# Designing an antibody Fv against the ferric uptake regulation protein

The target was the ferric uptake regulation protein from Betaproteobacteria.

Target sequence: MEKFNNIAQLKDSGLKVTGPRLKILDLFETHAEEHLSAEDVYRILLEEGVEIGVATIYRVLTQFEQAGILQRHHFETGKAVYELDKGDHHDHIVCVKCGEVTEFHNPEIEALQDKIAEENGYRIVDHALYMYGVCSDCQAKGKR

Starting Fv: VH: EVTLKESGPALVKPTQTLTLTCTFSGFSLSTDDVGFGWIRQPPGKALEWLANIFLDDIKQYNPSLKNRLTISKDTSKNQVVLTMTNMDPVDTATYYCARGYDWAFDVWGQGTMVTVSS VL: DIQMTQSPSSLSASVGDRVTITCLASEDIYKVLAWYQQKPGKAPKLLIYAASKLQSGVPSRFSGSGSGTDYTLTISSLQPEDFATYYCQQYLNLPLTFGGGTKVEIK

Predicted structure:
Amino acid sequence: MEKFNNIAQLKDSGLKVTGPRLKILDLFETHAEEHLSAEDVYRILLEEGVEIGVATIYRVLTQFEQAGILQRHHFETGKAVYELDKGDHHDHIVCVKCGEVTEFHNPEIEALQDKIAEENGYRIVDHALYMYGVCSDCQAKGKR
Amino acid sequence: EVTLKESGPALVKPTQTLTLTCTFSGFSLSTDDVGFGWIRQPPGKALEWLANIFLDDIKQYNPSLKNRLTISKDTSKNQVVLTMTNMDPVDTATYYCARGYDWAFDVWGQGTMVTVSS
Amino acid sequence: DIQMTQSPSSLSASVGDRVTITCLASEDIYKVLAWYQQKPGKAPKLLIYAASKLQSGVPSRFSGSGSGTDYTLTISSLQPEDFATYYCQQYLNLPLTFGGGTKVEIK
């Protein structure tokens, strides 16, 4: 069922269906809650015995971002990472020690953002909130 | 047989803009996987990657030089062009263009020496 | 950025010697590594890609090995035409980076 959706998604995005594009898109569907760099994609495919060149992965990720299939994030802690464009807005908390990303959505925060914008004469058309902290696992390790 | 040849000025003054052209022949342009890179080598020093361009027009730049570099192609003329602004004597090097099917370069031009001096 | 450290920076050897050149990456590069040969006044020539795969037309006396961060180029029996400078290059991540080179000289 999801494989038919992936083929349709590529066609609807104006992209030719190719083996590398299908494999990379399937990888993101399988890792839907993760934020992956191009290096992560290469490593995962290598572990599965799939040989796709690193430059091809970079090109496919760029094409998927341009087509709206993936969202690209450049968190201050590292290299660019990608996730499926779910269409849902969410914000991010990044662990500065291990790079783990937690997604959240809070309607009260959204309401405060709107209120601040209105008080300053703006209507929000888009925003991104990135918070940087230390996750509970790293707090336990880093305090020892 | 795949060939690449760099062309451009041998001497450039500081602050000027360098434009280098790579002319290529002898291979199929039917795949988007073909990429061209520019690599330089100062006299007696190691190789330094500058930029890549693929046939699908995806471009990549060395971030240490990003604001100074522009890469483009004209496939109708079999050319790849590198522009580097604000040249300085430390940019004196041999400049190579190269081709690869990944970021490993299997065919290189002969190189062109560019000297930057007053 | 991934830093590539080559050793030795130079070596002297005789025809027929086994020569080993080492390349150390600052992080795991998953065998995404190339080796190049460069003779004076000439462009580099690709010898090895994917750490161990021999480029077409390269003599079988050249071999590459390694994993993780540690990689080697071996010339099993040095020939007169092998006196050159050798460079490793990682191509896992941008920016693409090269080692400092190893000059192989006649003894």
């Amino acid at each position: 069922m999801e494989k038919f959706n992936n083929i349709a998604q590529l066609k609807d995005s104006g992209l030719k269906v190719t083996g590398p594009r299908l494999k990379i898109l399937d990888l993101f569907e399988t890792h839907a809650e993760e934020h992956l760099s191009a290096e992560d994609v290469y490593r995962i495919l290598l572990e599965e015995g799939v040989e796709i060149g690193v430059a091809t992965i970079y090109r496919v990720l760029t094409q998927f971002e341009q087509a709206g299939i993936l969202q690209r994030h450049h968190f201050e802690t590292g290299k660019a990472v990608y996730e499926l464009d779910k269409g849902d807005h969410h914000d991010h908390i990044v662990c500065v020690k291990c790079g783990e990303v937690t997604e959240f959505h809070n309607p009260e925060i959204e309401a405060l953002q709107d209120k601040i914008a209105e008080e300053n004469g703006y209507r929000i058309v888009d925003h991104a909130l990135y918070m940087y902290g230390v996750c509970s696992d790293c707090q336990a390790k880093g305090k020892r | 047989e795949v060939t690449l040849k760099e062309s451009g000025p041998a001497l450039v003054k500081p602050t000027q803009t360098l434009t280098l052209t790579c002319t290529f022949s002898g291979f199929s342009l039917s795949t988007d996987d073909v990429g061209f890179g520019w690599i330089r080598q100062p006299p007696g020093k190691a190789l330094e990657w500058l930029a890549n361009i693929f046939l699908d027009d995806i471009k990549q730049y060395n971030p240490s030089l990003k604001n100074r570099l522009t890469i483009s192609k004209d496939t109708s003329k079999n050319q790849v062009v590198l522009t580097m602004t604000n040249m300085d004597p430390v940019d004196t090097a041999t400049y190579y263009c190269a081709r690869g099917y990944d970021w490993a370069f299997d065919v290189w031009g002969q190189g062109t020496m560019v000297t930057v001096s007053s | 950025d991934i830093q590539m450290t080559q050793s030795p920076s130079s070596l002297s050897a005789s025809v027929g010697d086994r020569v080993t050149i080492t390349c150390l990456a600052s992080e795991d590069i998953y065998k995404v590594l190339a080796w190049y040969q460069q003779k004076p006044g000439k462009a580099p020539k690709l010898l090895i890609y994917a750490a161990s795969k021999l480029q077409s037309g390269v003599p079988s006396r050249f071999s590459g090995s390694g994993s993780g961060t540690d990689y080697t180029l071996t010339i099993s029996s040095l020939q007169p035409e092998d006196f050159a400078t050798y460079y490793c290059q990682q191509y896992l991540n941008l920016p693409l980076t090269f080692g400092g080179g190893t000059k192989v000289e006649i003894k």

Every structure and binding effect described here was predicted by computation, not measured.

## The loops around target Tyr58, Arg59 and Glu39

The first mutant combined H:Thr31Asp and L:Leu94Phe (H: and L: mark the heavy and light chains, each numbered sequentially; target residues have no prefix). H:Thr31, in CDR-H1, had no consistent partner, while L:Leu94, in CDR-L3, lay against Tyr58. The pair was expected to hurt badly, so the starting design remained the reference, the best design so far. The mutant could not be placed reliably on the target, leaving the cause unclear.

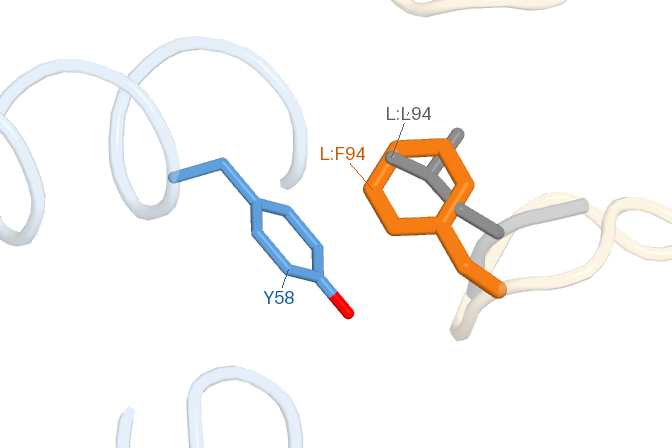
L:Leu94Phe beside target Tyr58, with the old side chain gray, the new one orange and the target blue. Each close-up shows one of several predicted models, with close polar atoms joined by dashes; the description keeps to bonds found in a majority of the models.

Next came H:Ile58His with L:Glu27Arg. H:Ile58, in CDR-H2, rested on Arg59, Thr62 and Gln63, and L:Glu27, in CDR-L1, sat near the similarly charged Glu39. By the model, this mutant was far less likely to bind, and its position was uncertain. Any relief of charge repulsion may have been outweighed by lost packing, but neither replacement was tested alone.

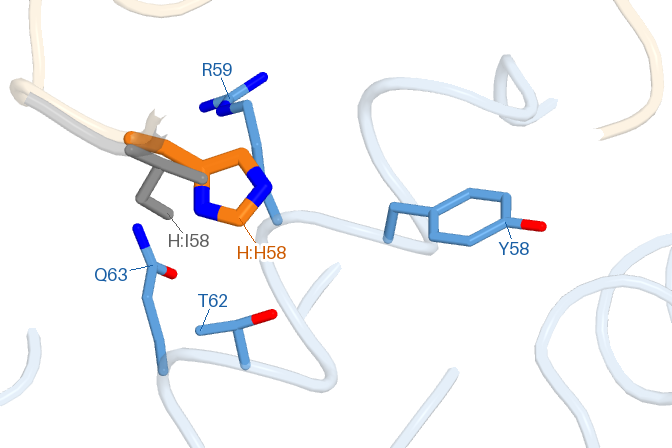
H:Ile58His with target Tyr58, Arg59, Thr62 and Gln63.

H:Gly35Leu and L:Leu92Ile were then tried together. The CDR-H1 glycine made no lasting contact, whereas the CDR-L3 leucine packed against Glu39 and Tyr42. The combination was expected to enhance affinity and became the reference. H:Leu35 grazed Ala55, and L:Ile92 kept both partners. Filling space or improving the local fit could explain the gain, though the credit could not be divided.

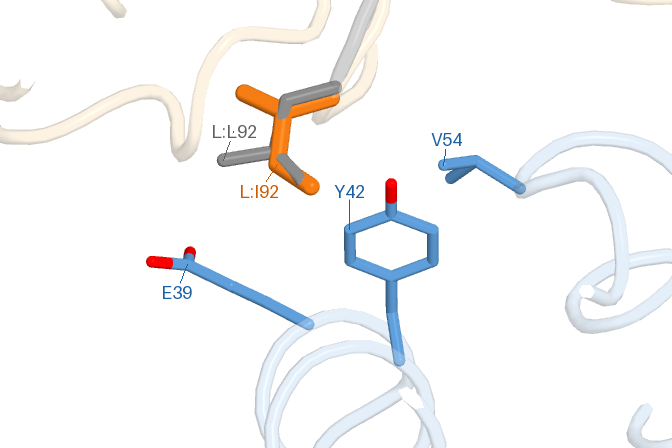
L:Leu92Ile with target Glu39, Tyr42 and Val54.

## Heavy-chain acids near target Arg59

H:Asp56Ser replaced a CDR-H2 residue that formed a salt bridge with Arg59 and a hydrogen bond with Gln63. It was predicted to be severely damaging, and no dependable binding geometry emerged. Serine, being shorter and uncharged, probably could not stand in for a carboxylate serving both partners.

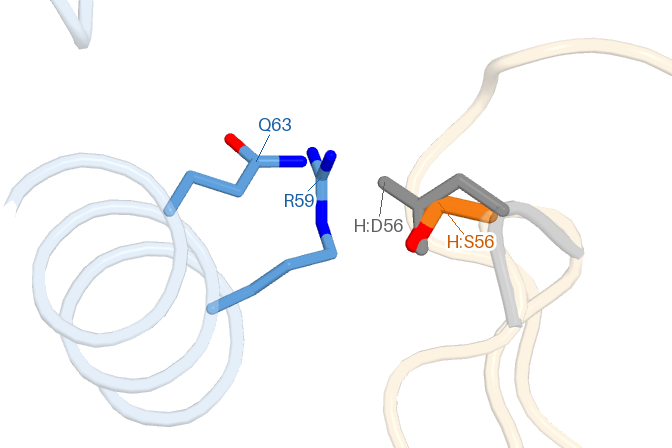
H:Asp56Ser laid onto the earlier design's pose, with target Arg59 and Gln63.

In CDR-H1, H:Asp32Glu lengthened an acid that only brushed Arg59 in the reference. The replacement was predicted to be tolerated, with no clear gain, and was not kept. Glutamate formed salt bridges with Arg21 and Arg59, whose benefit may have been offset by the cost of desolvating and ordering flexible, charged side chains.

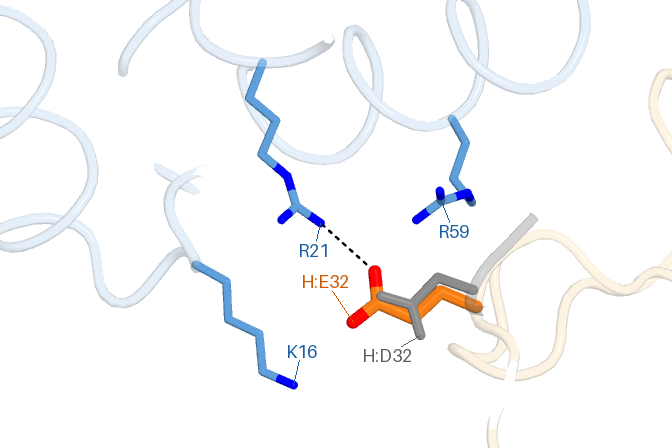
H:Asp32Glu with target Lys16, Arg21 and Arg59.

## The packing surface from target Tyr42 to Thr62

L:Ile92Val shortened the side chain lying against Glu39 and Tyr42. This mutant was inferior by the score. Valine only skimmed Glu39 and Val54 and no longer packed against Tyr42, suggesting that isoleucine's extra carbon supplied useful reach.

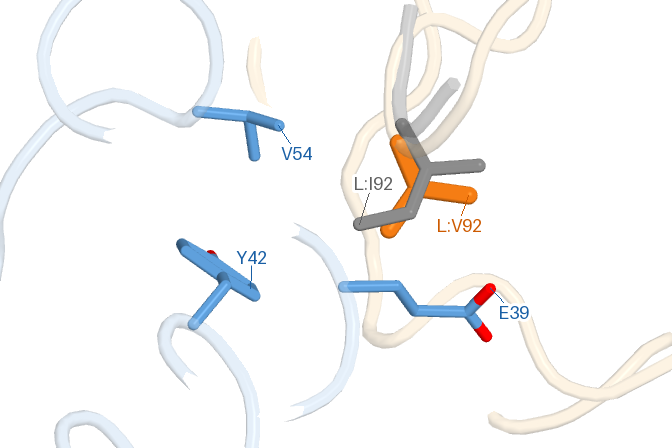
L:Ile92Val with target Glu39, Tyr42 and Val54.

H:Trp103Phe changed the CDR-H3 ring that covered Val54, Ala55 and Tyr58. Predicted to be advantageous, it was carried into the reference. Phenylalanine kept the same partners, while L:Asn93 gained a hydrogen bond to Glu39 and L:Leu94 a backbone hydrogen bond to Tyr58. The smaller ring may have let the neighboring light-chain loop settle more closely.

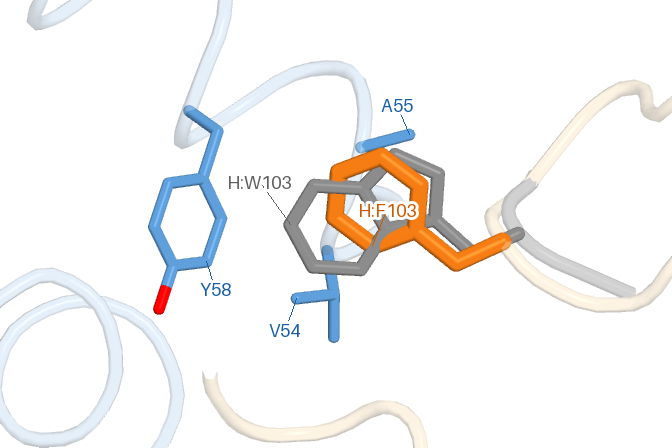
H:Trp103Phe with target Val54, Ala55 and Tyr58.

The next mutant paired H:Phe54Ser with H:Ile58Asn in CDR-H2. The phenylalanine had rested on Ala55 and Arg59, and the isoleucine on Arg59, Thr62 and Gln63. Together the replacements were expected to reduce affinity sharply. H:Ser54 had no stable contact, and the L:Leu94 backbone bond disappeared. H:Asn58 still met Arg59 and Thr62, adding a hydrogen bond to the latter, and H:Asp56 gained packing against Arg59. These additions apparently could not repay the loss of nonpolar surface.

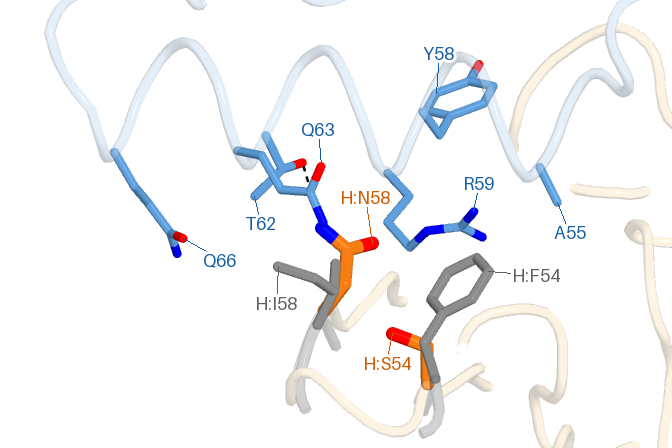
H:Ile58Asn and H:Phe54Ser with target Ala55, Tyr58, Arg59, Thr62, Gln63 and Gln66.

## CDR-H3 and CDR-L3

H:Phe103Trp and L:Ile92Leu restored two starting residues, at sites touching Val54, Ala55 and Tyr58 in the first case and Glu39 and Tyr42 in the second. By the score, the result was inferior to the reference. Both sites kept their partners, but the L:Leu94 backbone bond to Tyr58 was lost, consistent with the idea that ring size influenced how CDR-L3 sat.

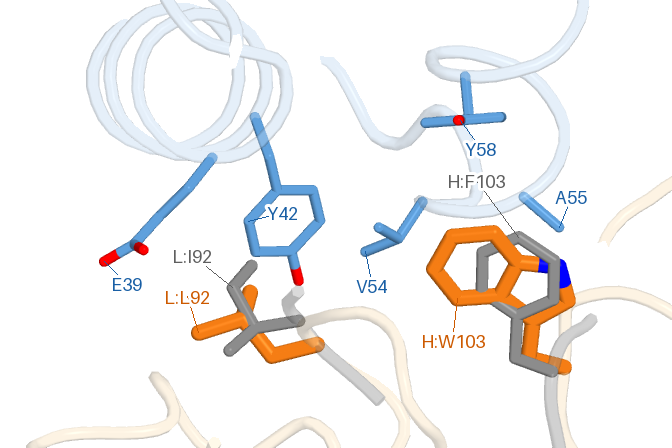
H:Phe103Trp and L:Ile92Leu with target Glu39, Tyr42, Val54, Ala55 and Tyr58.

L:Leu94Trp enlarged a residue that met Tyr58 through both packing and its backbone. The model made this mutant much less likely to bind. Tryptophan still lay against Tyr58, but the backbone bond vanished, as did a hydrogen bond from H:Asp33 to Thr56. Its bulk probably shifted the interface, which would also fit the earlier mutant containing phenylalanine here.

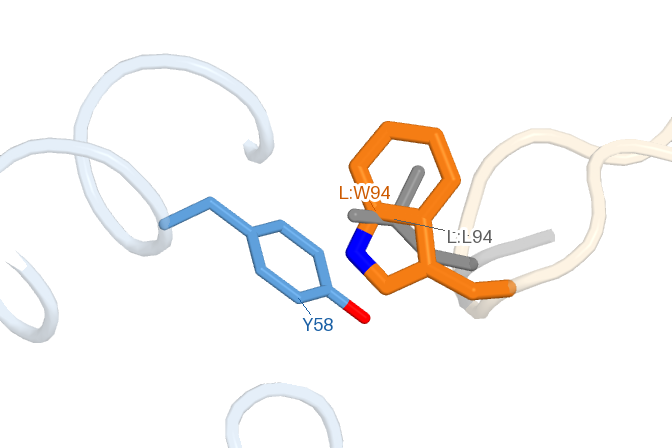
L:Leu94Trp with target Tyr58.

L:Ile92Arg put a positive charge where isoleucine contacted Glu39 and Tyr42. It was expected to hurt greatly, and no trustworthy complex was obtained. Despite the nearby acid, a long, charged side chain seemed poorly suited to this packing site.

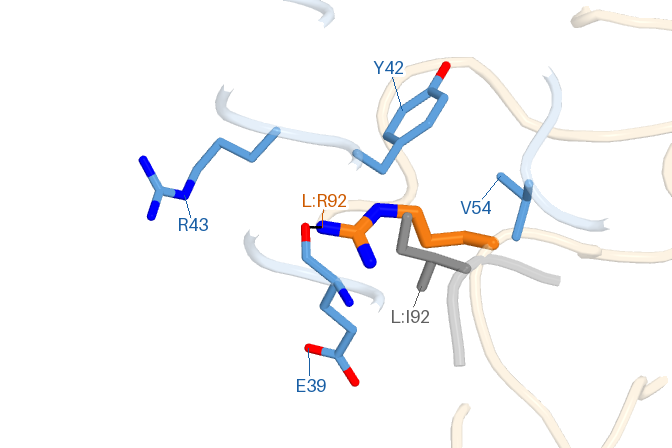
L:Ile92Arg with target Glu39, Tyr42, Arg43 and Val54.

H:Phe103Lys was combined with L:Asn93Ile. The ring had covered Val54, Ala55 and Tyr58, while the asparagine had hydrogen-bonded to Glu39 and leaned on it and Lys79. The pair was predicted to be highly damaging. Lysine found no steady partner, and L:Ile93 kept only packing against Glu39, although H:Asp56 gained packing with Arg59 and L:Ile92 with Val54. Losing the ring, the hydrogen bond or both could have been responsible.

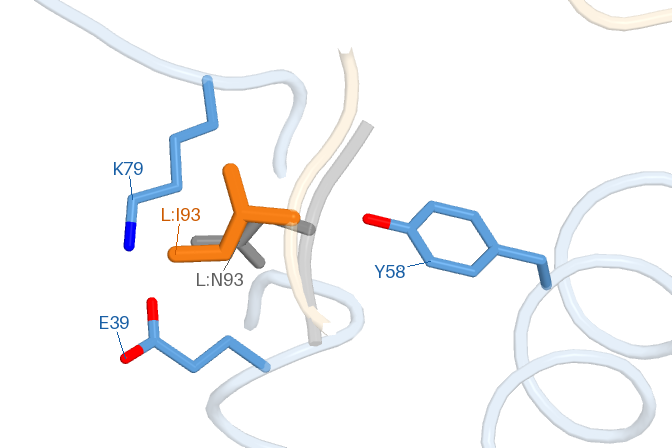
L:Asn93Ile with target Glu39, Tyr58 and Lys79.

## The heavy chain along the target helix from Ala55 to Thr62

H:Asp33Gln neutralized a CDR-H1 residue that hydrogen-bonded to Thr56 and formed a salt bridge with Arg59. Predicted affinity was about unchanged, and the reference stayed. Glutamine retained only a faint contact with Thr56. The contacts did not explain this tolerance, though H:Asp56 may have been a sufficient partner for Arg59.

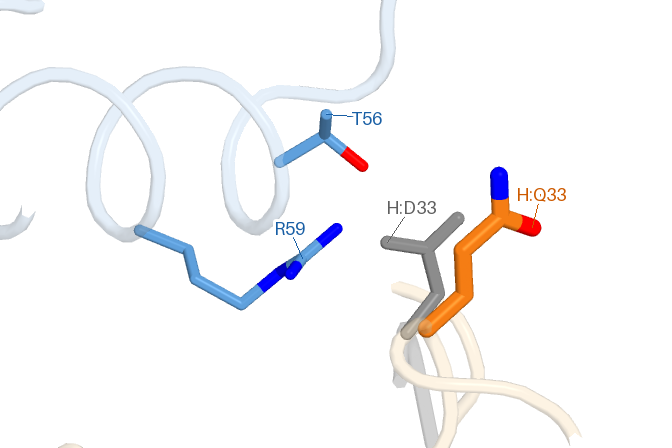
H:Asp33Gln with target Thr56 and Arg59.

H:Gln60Leu, in CDR-H2, and H:Tyr101Glu, in CDR-H3, replaced residues that lightly touched Tyr58 and Ala55, respectively. The pair was expected to help, and both were kept. H:Leu60 brushed Tyr58 and Thr62, while H:Glu101 had no persistent contact. Such slight contacts did not account for the gain or show which replacement mattered.

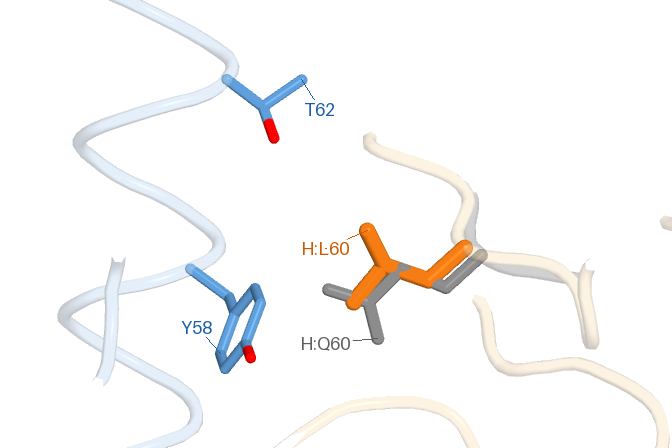
H:Gln60Leu with target Tyr58 and Thr62.

## The whole interface

The best design carried H:Gly35Leu, H:Gln60Leu, H:Tyr101Glu, H:Trp103Phe and L:Leu92Ile. It was far superior to the start by the score, and its interface was predicted with moderate confidence.

Final Fv: VH: EVTLKESGPALVKPTQTLTLTCTFSGFSLSTDDVLFGWIRQPPGKALEWLANIFLDDIKLYNPSLKNRLTISKDTSKNQVVLTMTNMDPVDTATYYCARGEDFAFDVWGQGTMVTVSS VL: DIQMTQSPSSLSASVGDRVTITCLASEDIYKVLAWYQQKPGKAPKLLIYAASKLQSGVPSRFSGSGSGTDYTLTISSLQPEDFATYYCQQYINLPLTFGGGTKVEIK

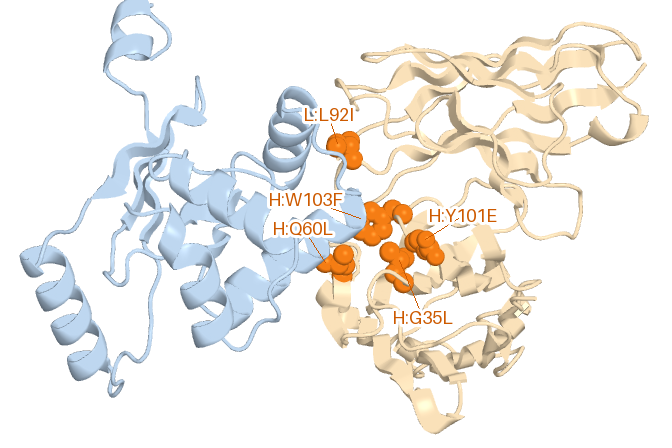
The final complex, with the target pale blue, the binder pale orange and side chains differing from the start as orange spheres.

The predictions favored well-fitted nonpolar side chains: phenylalanine at H:103 over Val54, Ala55 and Tyr58, isoleucine at L:92 against Glu39 and Tyr42, and leucine at L:94 beside Tyr58. Around Arg59 they favored aspartate at H:56, whereas the charge at H:33 was dispensable. H:Phe54, H:Ile58 and the hydrogen-bonding L:Asn93 also appeared worth keeping, as did H:Leu35, H:Leu60 and H:Glu101, all on evidence from paired replacements. H:Asp102, bonded to the backbone of Val54 and Ala55, and L:Tyr30 and L:Val32, against Tyr42, were never varied.

The predictions disfavored trimming or charging L:92, placing a bulky ring at L:94, and exchanging the main nonpolar contacts for polar ones. An added salt bridge or hydrogen bond was not enough by itself to improve predicted binding.